Engineer: What is the target?

Analyst: It is thiol reductase thioredoxin from Helicobacter, possibly one domain of it. The site combines loop residues, including a tryptophan, with charged side chains on loops and helices.

Engineer: The target sequence is: MIQEIMESQLDEMVAEGLSLVTLGAVWCPDCVRVNPFLDTLSQEFSGNVKFFKIQSDAAKELKTKLGVRKIPTLIFYKNGQEVGERLIEPHHIDPIRKQIQDLL

The starting 86-residue minibinder is: MKITVDGNRVRIEVNDDITVEAIVKNLRQEVRKSDPGKDYLDVTMDEADDIMAALVKLLESNGLSHERVTGRFDDETDLLRITVYQ

Co-folded model of the target and the binder:
Amino acid sequence: MIQEIMESQLDEMVAEGLSLVTLGAVWCPDCVRVNPFLDTLSQEFSGNVKFFKIQSDAAKELKTKLGVRKIPTLIFYKNGQEVGERLIEPHHIDPIRKQIQDLL
Amino acid sequence: MKITVDGNRVRIEVNDDITVEAIVKNLRQEVRKSDPGKDYLDVTMDEADDIMAALVKLLESNGLSHERVTGRFDDETDLLRITVYQ
């Protein structure tokens, strides 16, 4: 299950363990494409990876701070620190799964 | 509702007396005035989230699908392309 959080909650929610945070919006067709990938992975890695979603149009301050322009943007955190590479507008589930496996 | 397009900027002013059908019609008309034959507007990323959130909220609060508008980033122009659907 993917928990929707506000931008103000990000630091608290990703403070421990491995988390995948997705910035997206309902008006974004590429975000709609990625949603089923994330649903599948949230079940596959249940108990090992936390999955969060932030509405891009309600996260202007966060997007500026992080330098995020395009959505969907997937950002990985381990123990509160950004790790790995951001995935921007992924077309397939496999690159997402691979990075999770590499970062565990 | 009054939609103003000035270069690559889009401003939306909403009045309480405007129906949702009029809003969609006005959006399509403003796009066609700027460039006949288009069904999209290009906006700066600084304004994109606010415009898209307002459009989605307006559509849904009046019982219309948010799928009547979409936004997609255009790497060549560095702008968000807002597409308006019937």

How do they meet?

Analyst: All structures and outcomes here are computed, with no experimental check. The binder's helix 1 meets target W27, D57, K60, K63 and R69, while its strand 5 runs past target W27, P29, D30 and K70. This design is our first baseline.

Engineer: Step one changes the binder's D to E at position 46, R to W at 72 and D to N at 78. What happens?

Analyst: Predicted affinity falls sharply, and the model finds no reliable pose. D46 has no steady contact, but binder R72 pairs with target D30, and D78 on strand 6 with target R69. Removing both charges probably costs those salt bridges.

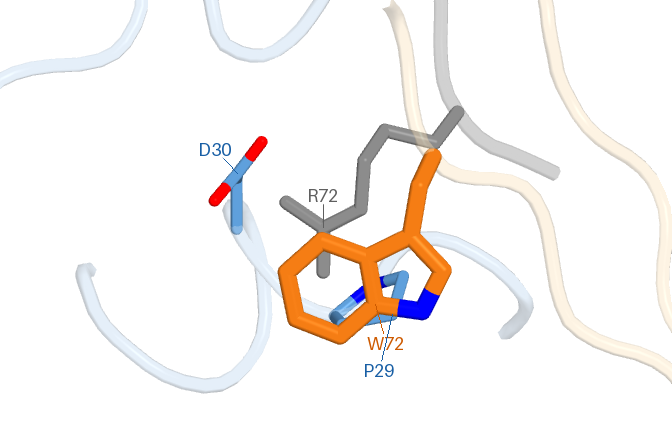
R to W at 72 beside target P29 and D30, with old side chains gray, new ones orange and target residues blue. Only one of the repeated predictions is pictured each time, with dashes for its possible hydrogen bonds; only those that persist from model to model count as bonds in the text.

Engineer: Next, D to E at 49, M to G at 52, D to G at 78 and L to R at 79?

Analyst: Computed binding drops steeply, with no dependable placement. In helix 1, E49 keeps the charge that pairs with target K63. The glycines are likelier culprits, removing side chains that meet target W27 and R69.

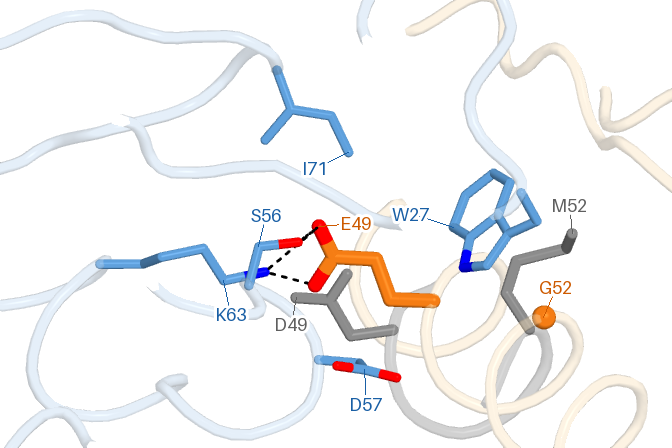
D to E at 49 and M to G at 52, with target W27, D57 and K63.

Engineer: What about M to K at 52, R to F at 72, D to E at 78 and L to I at 80?

Analyst: The model rates this much less likely to bind and cannot place it confidently. Binder M52 and L80 both rest against target W27, so that packing may suffer, and phenylalanine cannot pair with target D30.

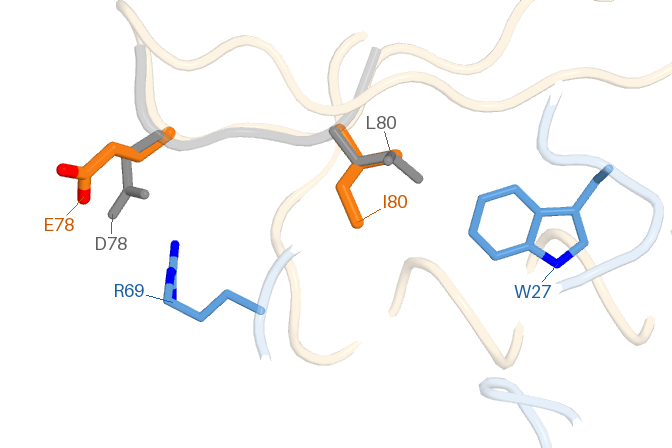
D to E at 78 and L to I at 80, overlaid on the baseline pose near target W27 and R69.

Engineer: And D to H at 46, D to R at 49, M to I at 52 and H to L at 66?

Analyst: Predicted affinity falls a long way, leaving the pose uncertain. Arginine at 49 would face target K63 with a like charge. The side chains against target W27 and V26 also change, so the blame may be shared.

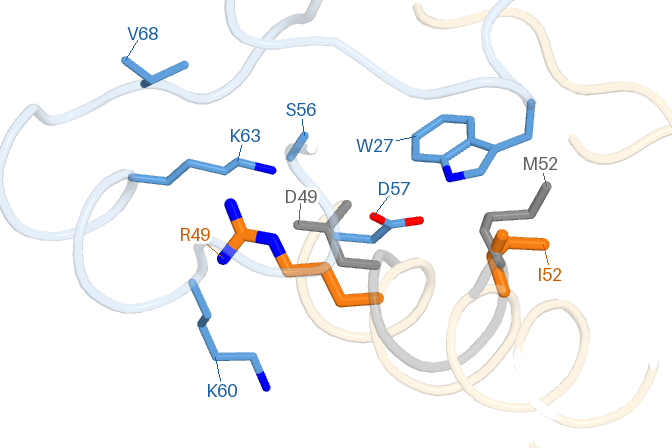
D to R at 49 and M to I at 52, overlaid on the baseline pose near target W27, D57 and K63.

Engineer: Suppose we take M to F at 45, D to E at 49, R to L at 72 and D to P at 75.

Analyst: Computed binding goes up, and this becomes the baseline. In helix 1, F45 packs against target K63 as well as R69. The longer E49 keeps the K63 salt bridge and D57 contact, reaches W27 and hydrogen-bonds to S56. Binder D46 now pairs with K63 too.

L72 still touches target P29 but loses D30, and P75, in a loop, trades a salt bridge with target K70 for packing on R69 and K70. Binder F73 and L80 lose their packing. The added helix contacts plausibly outweigh these losses.

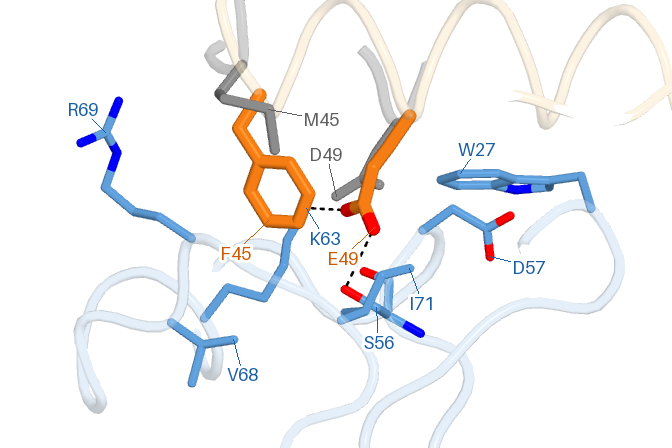
D to E at 49 and M to F at 45, with target W27, S56, K63 and R69.

Engineer: Then E to R at 30, L to R at 72 and L to R at 79?

Analyst: Predicted affinity rises, so all three carry forward. Binder R72 regains its salt bridge with target D30 while still touching P29, and F45 adds target V68. The restored bridge is the likeliest reason, since binder positions 30 and 79 make no steady contact, though it is not isolated.

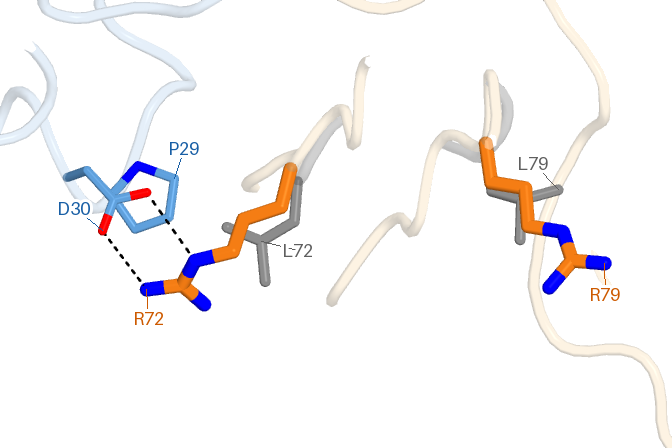
L to R at 72 and 79, with target P29 and D30.

Engineer: How about F to M at 45, A to S at 53, R to I at 68 and V to L at 69?

Analyst: Computed binding goes far down, without a trustworthy pose. Binder positions 68 and 69 have little target contact. Losing the F45 ring against target K63, V68 and R69 may matter more, as may altering A53 against target D57.

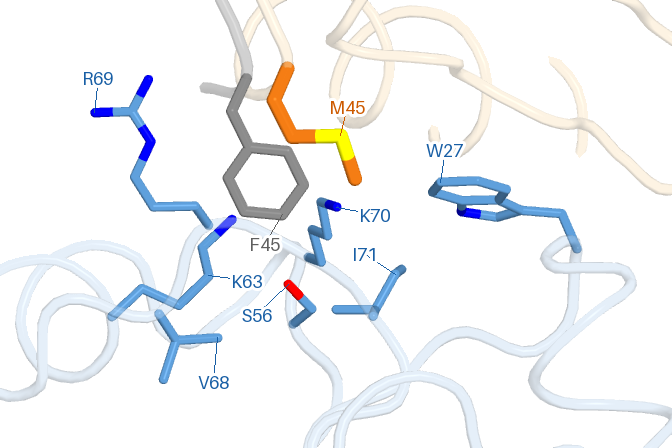
F to M at 45, with target K63, V68 and R69.

Engineer: What follows from E to I at 49, V to T at 56, G to E at 71 and R to Y at 72?

Analyst: By the model, binding is far less likely, and no clear pose emerges. Isoleucine cannot make E49's polar bonds, nor tyrosine R72's salt bridge. Binder G71 hydrogen-bonds backbone to backbone with target W27, and a side chain might crowd that approach.

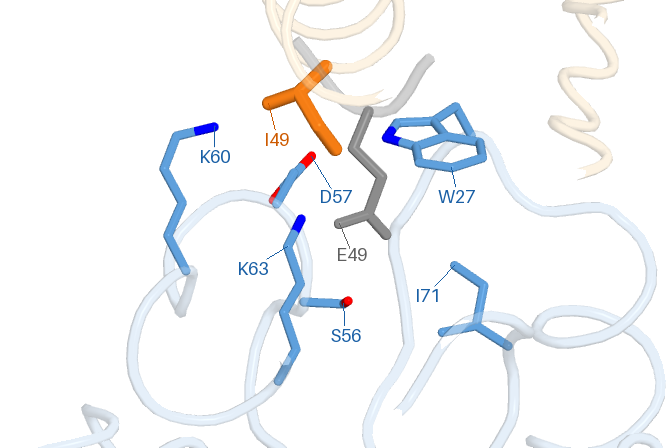
E to I at 49, overlaid on the baseline pose near target S56, D57 and K63.

Engineer: Take A to W at 53, H to W at 66 and T to M at 70.

Analyst: Predicted affinity plunges and the placement becomes unreliable. These binder positions touch target D57, V26 and P29 respectively. Each replacement is larger, which suggests crowding.

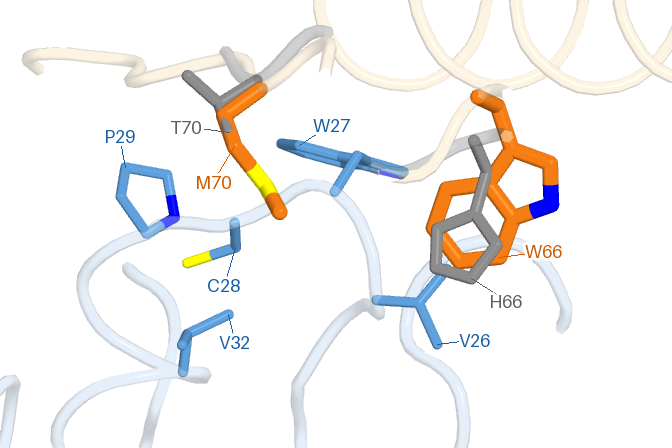
T to M at 70 and H to W at 66, with target V26, W27 and P29.

Engineer: Now K to E at 33, F to Y at 73 and T to H at 77?

Analyst: Computed binding is about level, so the baseline stays. On strand 5, F73 only grazes target R69 and K70. Tyrosine adds a hydrogen bond to R69 without evident benefit, and the other two positions make no steady contact.

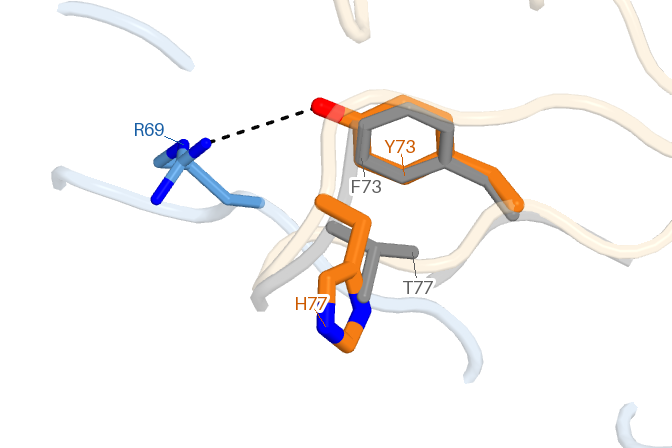
F to Y at 73 and T to H at 77, with target R69.

Engineer: What of F to H at 45, E to R at 49, D to N at 50 and H to S at 66?

Analyst: This is much less likely to bind, by the model, which settles on no pose. Binder E49 and D50 pair with target K63 and K60. Reversing one charge and neutralizing the other probably undoes that match.

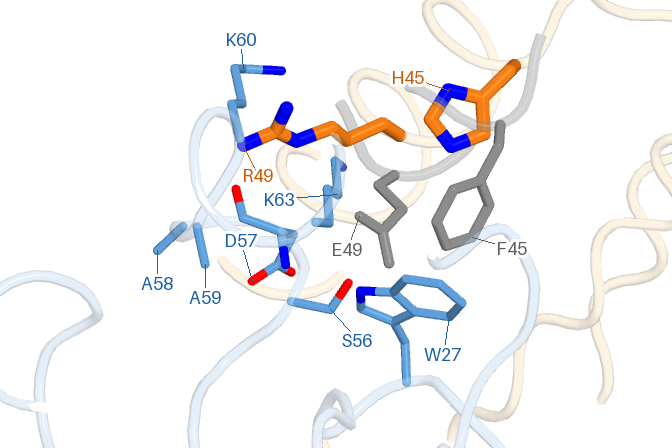
E to R at 49 and F to H at 45, overlaid on the baseline pose near target D57, K60 and K63.

Engineer: And D to E at 46, E to L at 49, D to W at 50 and F to W at 73?

Analyst: Predicted affinity falls heavily, with the binder's position unresolved. Two acids facing target K60 and K63 become hydrophobic, and keeping an acid at 46 apparently cannot compensate.

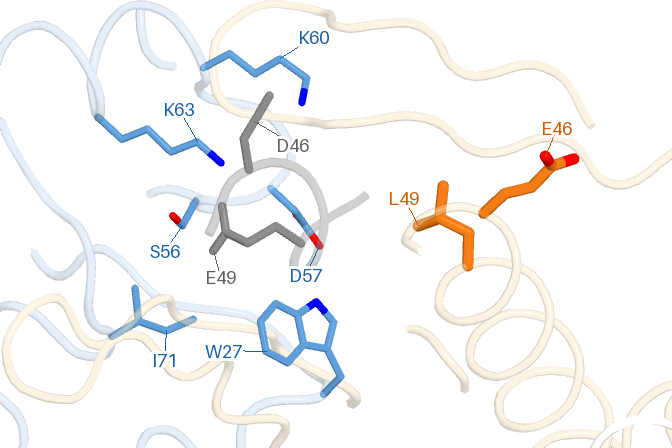
E to L at 49 and D to E at 46, overlaid on the baseline pose near target S56, K60 and K63.

Engineer: Consider F to L at 45, V to I at 69, F to Y at 73 and P to D at 75.

Analyst: Computed binding goes down markedly, although a pose persists. Binder L45 keeps target R69 but loses K63 and V68. I69 and Y73 only brush the target, while D75 adds salt bridges to R69 and K70. Those bridges may not repay the lost ring packing and proline rigidity.

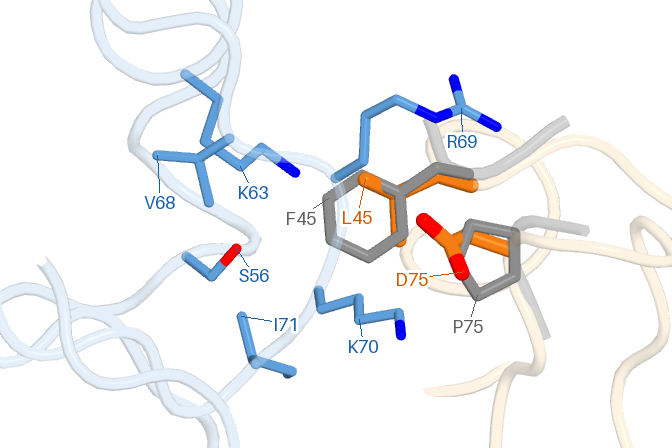
F to L at 45 and P to D at 75, with target K63, V68, R69 and K70.

Engineer: What about D to W at 46, M to Y at 52, G to W at 71 and R to H at 72?

Analyst: The model makes binding far less likely and offers no firm pose. Salt bridges to target K60, K63 and D30 are probably lost, and bulky rings at 52 and 71 may crowd target W27.

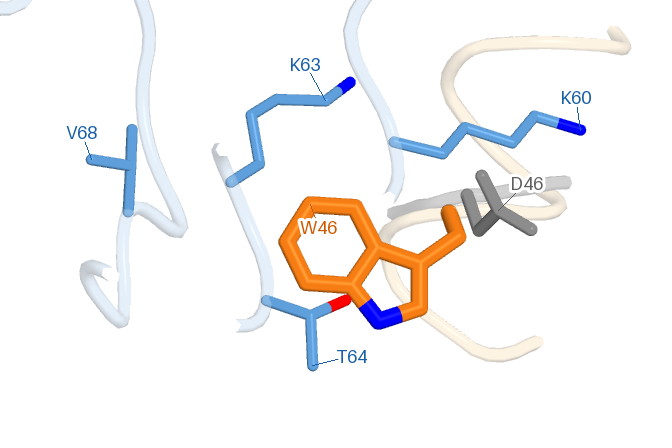
D to W at 46, with target K60 and K63.

Engineer: Next, F to W at 45, E to M at 49, M to R at 52 and P to L at 75?

Analyst: Predicted affinity is far lower, and the pose is in doubt. Methionine lacks the carboxylate that holds target S56 and K63. The other mutations could disturb packing on target W27, R69 and K70.

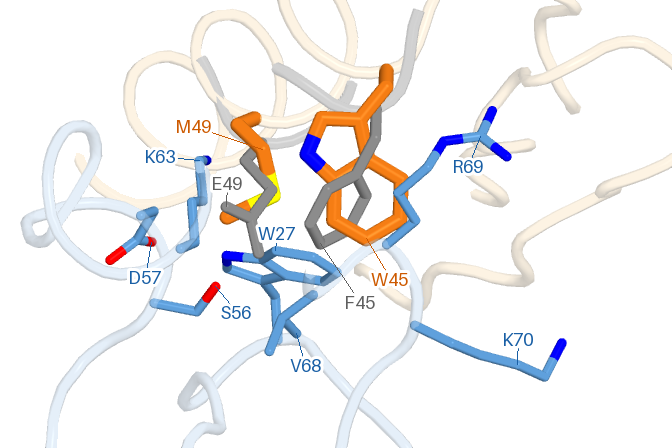
F to W at 45 and E to M at 49, overlaid on the baseline pose near target S56, K63 and R69.

Engineer: Then E to N at 49, A to M at 53, F to D at 73 and P to L at 75?

Analyst: Computed binding drops a great deal, with no convincing placement. Asparagine is shorter than glutamate and cannot form the salt bridge to target K63, while methionine may be too large beside target D57.

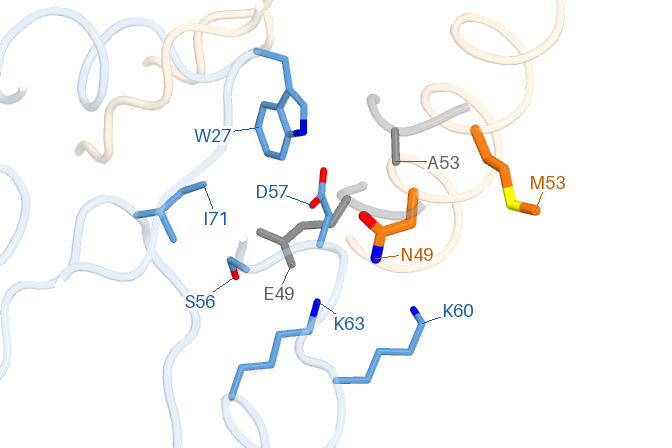
E to N at 49 and A to M at 53, overlaid on the baseline pose near target S56, D57 and K63.

Engineer: How about T to E at 4, Q to M at 29, D to N at 46 and F to Y at 73?

Analyst: Predicted affinity rises greatly, making this the baseline. Binder N46 exchanges salt bridges with target K60 and K63 for a hydrogen bond to K63, and F45 also reaches target K70. Y73 makes only glancing contact, and E4 and M29 no steady contact. A neutral residue might ease repulsion near binder E49 and D50, but the contacts do not explain so large a gain.

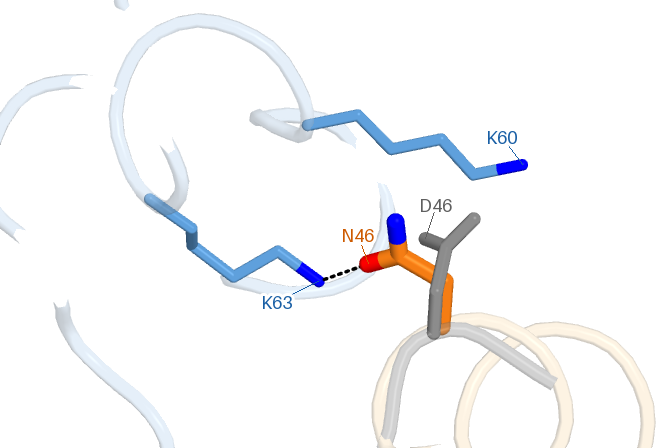
D to N at 46, with target K60 and K63.

Engineer: And F to Y at 45, E to R at 49, D to E at 50 and Y to D at 73?

Analyst: By the model, this is much less likely to bind, with no secure pose. Arginine again replaces the acid facing target K63, probably repelling it, though the other mutations may contribute.

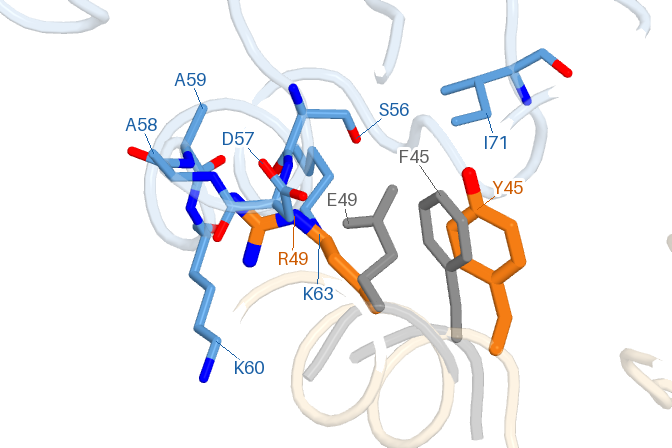
F to Y at 45 and E to R at 49, overlaid on the baseline pose near target D57, K60 and K63.

Engineer: Which design is best overall?

Analyst: The one from step seventeen, which builds on steps five and six. Its predicted affinity is far above the start's, and its modelled interface is confident. Its sequence is: MKIEVDGNRVRIEVNDDITVEAIVKNLRMRVRKSDPGKDYLDVTFNEAEDIMAALVKLLESNGLSHERVTGRYDPETDRLRITVYQ

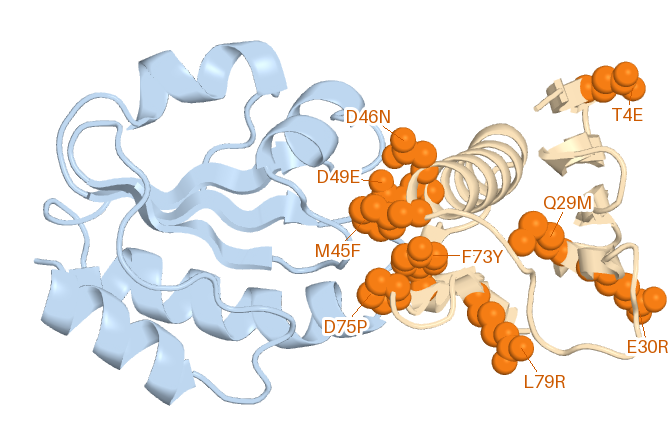
The final complex, with the target pale blue, the binder pale orange and side chains that differ from the start as orange spheres.

Engineer: What does this target want from a binder?

Analyst: On helix 1, the predictions favor phenylalanine at 45 against target K63, V68, R69 and K70, glutamate at 49 for S56 and K63, and aspartate at 50 for K60, with neutral asparagine at 46. Binder M52, V56 and H66 cover target V26 and W27, while small A53 sits against D57.

On strand 5, they favor T70 against target P29, glycine at 71 for the backbone bond to W27, and arginine at 72 for D30. Binder P75 and D78 then engage target R69.

They disfavor designs with basic or hydrophobic residues at 49, rings at 72, or added bulk at 53 and 71, and extra salt bridges are no guarantee of a gain. Because the mutations come in groups, each single-position preference remains an inference.